Designing a minibinder against a bacterial nuclear transport factor 2 family protein

Target sequence: MPGDEQAIQNLLHRYCELQDAADFVGVSELFRHATYRVQNGPTSRGYDEVLALKTHHDRKHADGSLRTKHVTTNTIIELGAMGRTASTRSYFLVLQATEVLPLQVVIAGRYLDTFERADGAWRFTDRLIVSELIGDLSQHIRDNPLTS

Starting binder sequence: GEDYVIFPSGRILLDLIFPSKKVLEELAEKVKKEVEKIIKKYGREYKISQVLGRIIFVEVPLKSKEKEEIEKAKKVVKEVAKKVKKIIKEYLKQ

All structures and shifts in binding described here come from computation, and none has been confirmed by measurement.

For this binder, E2V, F7V and F18Y together are predicted to hinder binding severely. The variant has no reliable placement on the target. In the starting design, our baseline, E2 and F18 only graze the target, while F7, on the first strand, rests against the target's helical residues E49, A52 and L53. Losing that ring is a plausible cause, but the changes are not tested separately.

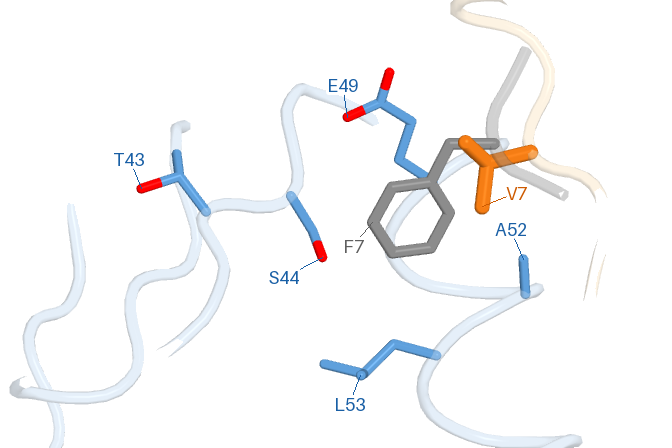
F7V near target E49, A52 and L53, with the old side chain gray, the new one orange and target residues blue. Only one of the repeated predictions is pictured each time, with dashes for its possible hydrogen bonds; the text goes by what most predictions agree on, which may be fewer bonds.

Under P8A, I17Y and K47E, predicted binding is far worse, again with no trustworthy placement. In the baseline, loop residue P8 lies against target D48 and E49, second-strand I17 against target I141, R142 and N144, and K47 brushes target G41. A looser loop or an oversized residue 17 could be responsible.

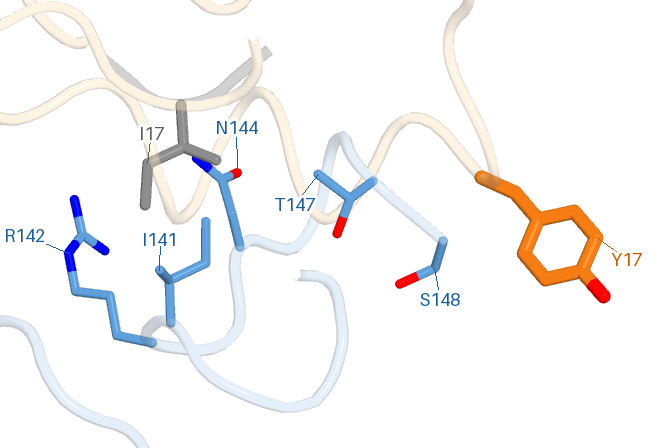
I17Y near target I141, R142 and N144, with the variant laid onto the baseline's pose.

If we introduce I17Q alone, we expect looser binding. Isoleucine fits against the target loop at I141, R142 and N144, whereas glutamine only skims these residues and their neighbors. The spot appears to prefer a nonpolar side chain to an amide.

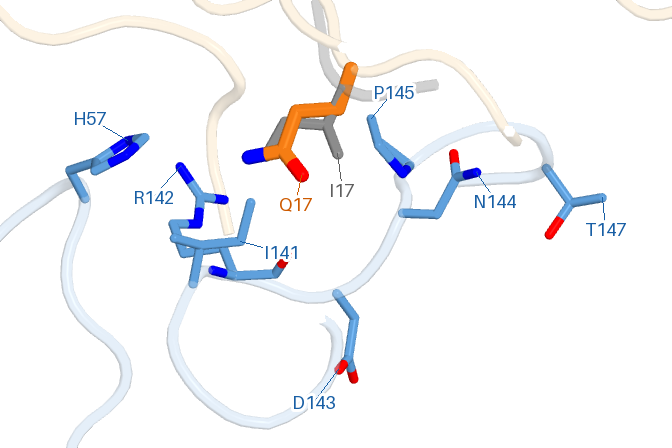
I17Q beside target H57 and the loop around I141, R142 and N144.

D3E, S9A and K85N amount to a probable large impairment in the model. Binder residue 3 loses its salt bridge to target R142 despite keeping its charge. A9 retains a backbone hydrogen bond to target E49 but has no hydroxyl for the side-chain bond, and N85 still touches target L146. The lost polar links are the likely cost.

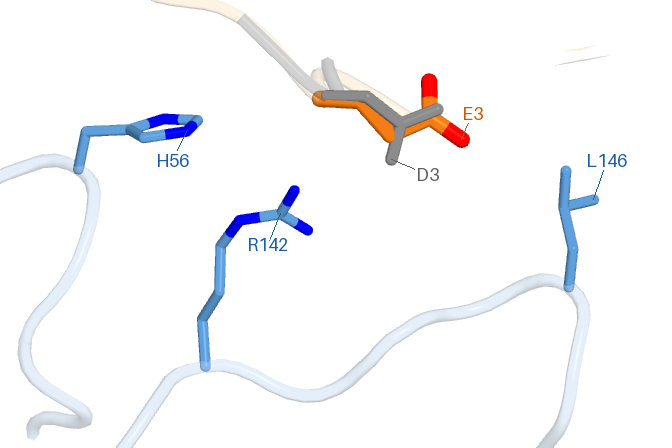
D3E with target H56, R142 and L146.

For this binder, D15E with L52Y is predicted to help binding, and the pair enters the baseline. On the second strand, E15 does what aspartate did: it hydrogen-bonds to target H56 and H57, packs against H56, and holds target R142 by a salt bridge and a backbone hydrogen bond. Loop residue L52 touched only target L137, while the larger tyrosine also reaches target V38, H57, I107 and S131. Binder I17 picks up target P145 as well. The ring's wider coverage suggests an explanation, though neither change is isolated.

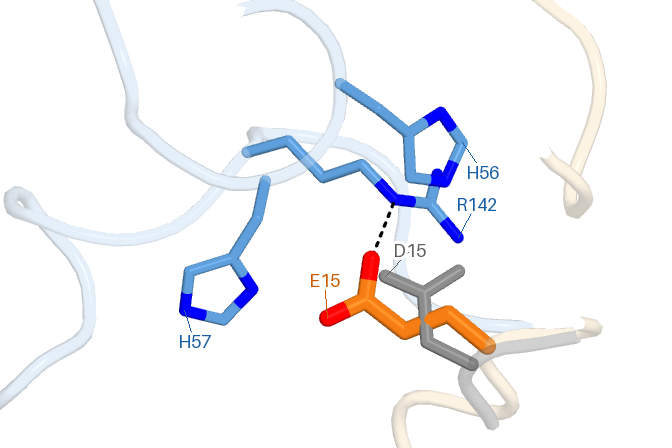
D15E with target H56, H57 and R142.

Under F7D and E15P, computed binding is much worse, and no dependable complex emerges. Aspartate puts a negative charge where the binder's ring lay against target E49. Proline removes the carboxylate serving target H56, H57 and R142, and fits poorly in a strand. Either could be damaging.

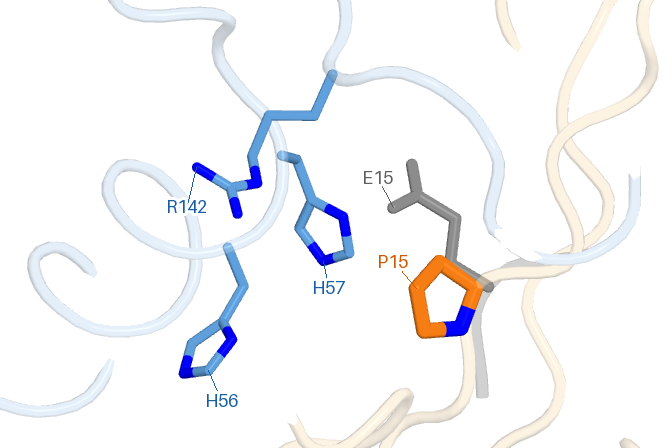
E15P with target H56, H57 and R142.

If we introduce F7N and I17S, we expect far looser binding. The model cannot place this variant with confidence. In the baseline, F7 covers target E49 and A52, and I17 covers target I141, R142 and P145. Both become smaller and polar, which probably sacrifices packing at separate sites.

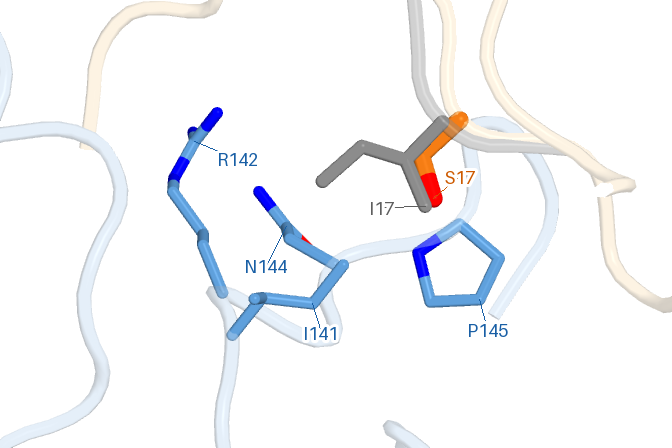
I17S near target I141, R142, N144 and P145.

R54I registers as a probable improvement in the model and joins the baseline. Arginine, on the fourth strand, hardly reached target S138 and P145, whereas isoleucine settles against target L137. Pairing these hydrophobic side chains seems to outweigh what is lost: binder I17 releases target P145 and a backbone hydrogen bond with L146, and binder Y52 leaves target H57.

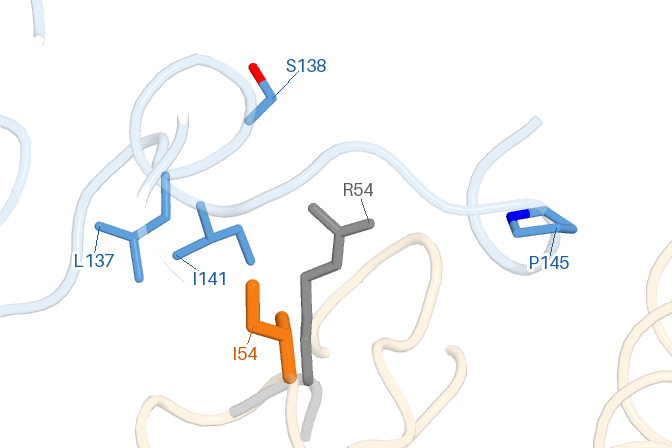
R54I with target L137, S138, I141 and P145.

For this binder, F7I, R11M and F57T are predicted to hinder binding greatly. I7 still touches target E49. Methionine, however, cannot reproduce second-strand R11's salt bridge to E49 or its hydrogen bond to the backbone of target T43. On the fourth strand, threonine loses F57's contact with target P42. We cannot apportion the damage among the changes.

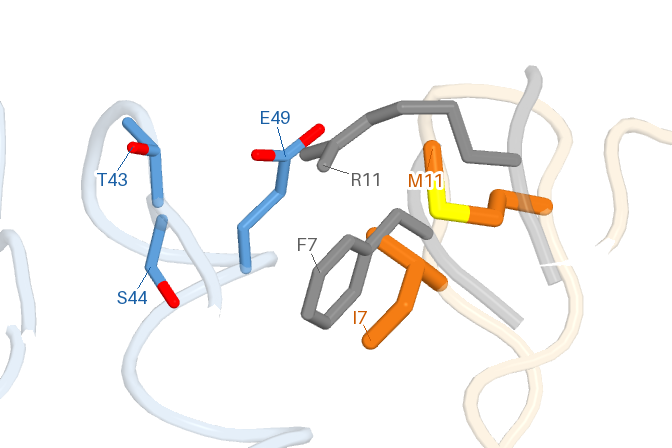
F7I and R11M with target T43, S44 and E49.

Under L92E, predicted binding is essentially unaffected, and the baseline stands. Neither side chain at this second-helix position makes lasting contact with the target, which probably explains the tolerance. A backbone hydrogen bond to target R142 is lost at binder E15 and gained at binder E2.

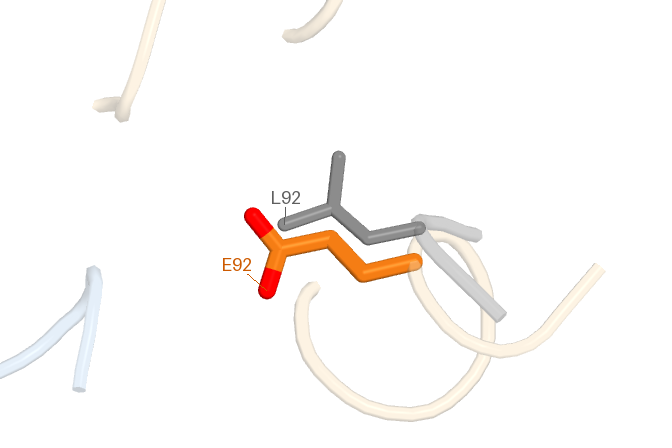
L92E, with no target residue near enough to draw.

If we introduce L16A, we expect looser binding. L16, on the second strand, has no persistent target contact, and alanine merely grazes target L146, so the contacts do not explain the result. Leucine may support the binder's own fold.

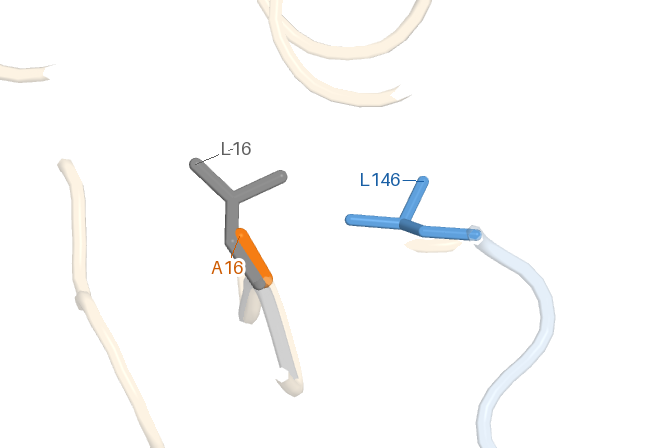
L16A with target L146.

L13I, I17L and Q50I make a probable improvement in the model, and all are carried into the baseline. Residue 13 loses its contact with target P42. L17 stays against target R142 and N144 but leaves I141, and third-strand I50 brushes target N40 as glutamine did. The gains lie elsewhere: binder F7 now packs against target S44 and L53, and binder V51 against target V38. The binder may be seated slightly differently, but no single change can be credited.

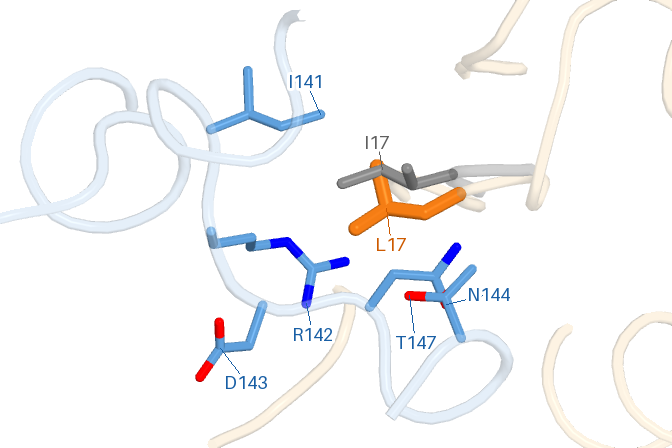
I17L beside target I141, R142 and N144.

For this binder, R11K with E15G is predicted to hinder binding sharply. Lysine keeps the positive charge, yet loses the salt bridge to target E49 and barely reaches target T43. Glycine gives up E15's bonds to target H56, H57 and R142. Binder D3 and L17 also disengage from R142, and binder F7 from target L53. New packing of binder L17 and I55 on target I141 apparently cannot compensate.

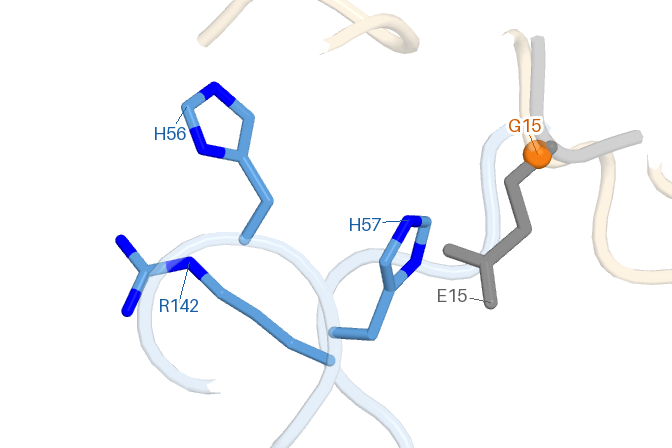
E15G with target H56, H57 and R142.

Under F57I, computed binding is worse. Phenylalanine rests on target P42, while isoleucine, like threonine earlier, makes no lasting target contact. Binder R11 also comes close to the like-charged target R45. Aromatic rings stack well on proline, and hydrophobicity alone seems insufficient here.

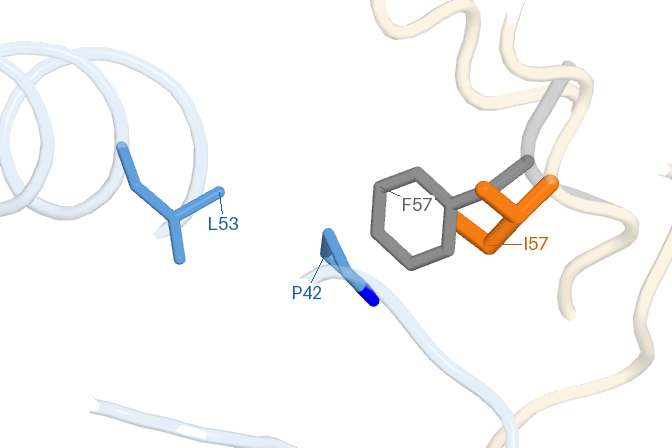
F57I with target P42 and L53.

If we introduce F7N and E15G, we expect much looser binding, and no credible placement is found. The variant removes both the ring lying against target S44, E49 and L53 and the carboxylate linking target H56, H57 and R142.

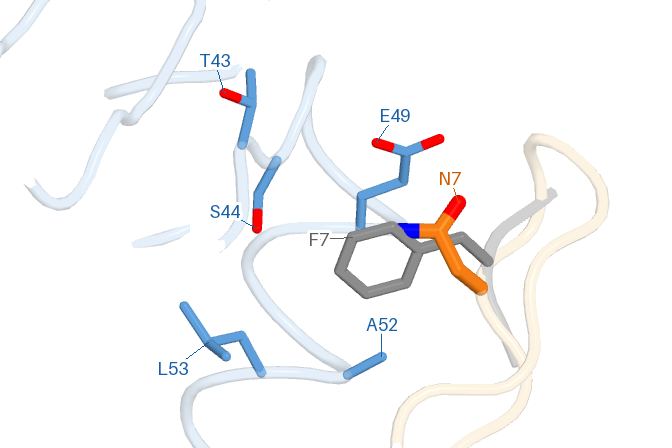
F7N near target S44, E49 and L53.

E15G by itself is a probable large impairment in the model. Glycine only skims target H57 and N144. Binder D3 and L17 again lose target R142, and binder F7 loses target L53. Binder E2 gains a backbone hydrogen bond to target H56 and binder L16 meets target L146, while binder R11 nears target R45. E15 thus seems to position its neighbors as well as make its own bonds. Its loss could suffice to explain the R11K, E15G result. A placement survives here but not when F7N is added, which suggests that F7 contributes too.

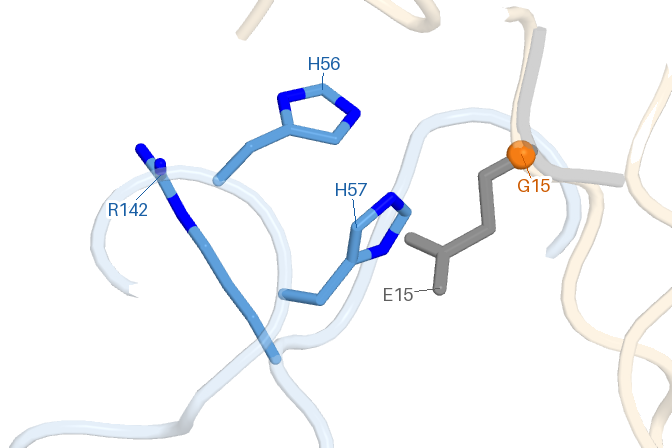
E15G alone, with target H56, H57 and R142.

The best design overall carries L13I, D15E, I17L, Q50I, L52Y and R54I. It is predicted to bind far better than the starting design, and its interface is modelled with confidence.

Final binder sequence: GEDYVIFPSGRIILELLFPSKKVLEELAEKVKKEVEKIIKKYGREYKISIVYGIIIFVEVPLKSKEKEEIEKAKKVVKEVAKKVKKIIKEYLKQ

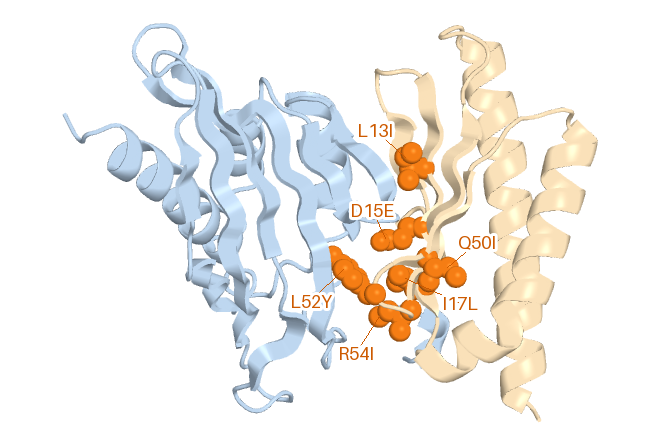
The final complex, with the target pale blue, the binder pale orange and side chains that differ from the start as orange spheres.

For this target, the predictions favor an acidic side chain at binder position 15, bridging target H56, H57 and R142. They favor isoleucine or leucine at 17 against the R142 loop, isoleucine at 54 against target L137, and an aromatic ring at 57 on target P42. With less certainty, because these positions change only alongside others, they favor tyrosine at 52 against target I107, S131, I134 and L137, phenylalanine at 7 against target S44, E49 and L53, aspartate at 3 for target R142, and serine at 9 and arginine at 11 for target E49.

The predictions argue against glycine at binder position 15, glutamine at 17, a smaller branched residue at 57, and trimming L16, even though it makes no steady contact with the target. Keeping a charge is no guarantee of keeping its salt bridge, so the modelled interface is best served by preserving the reach and shape of its polar side chains, with close nonpolar packing around them.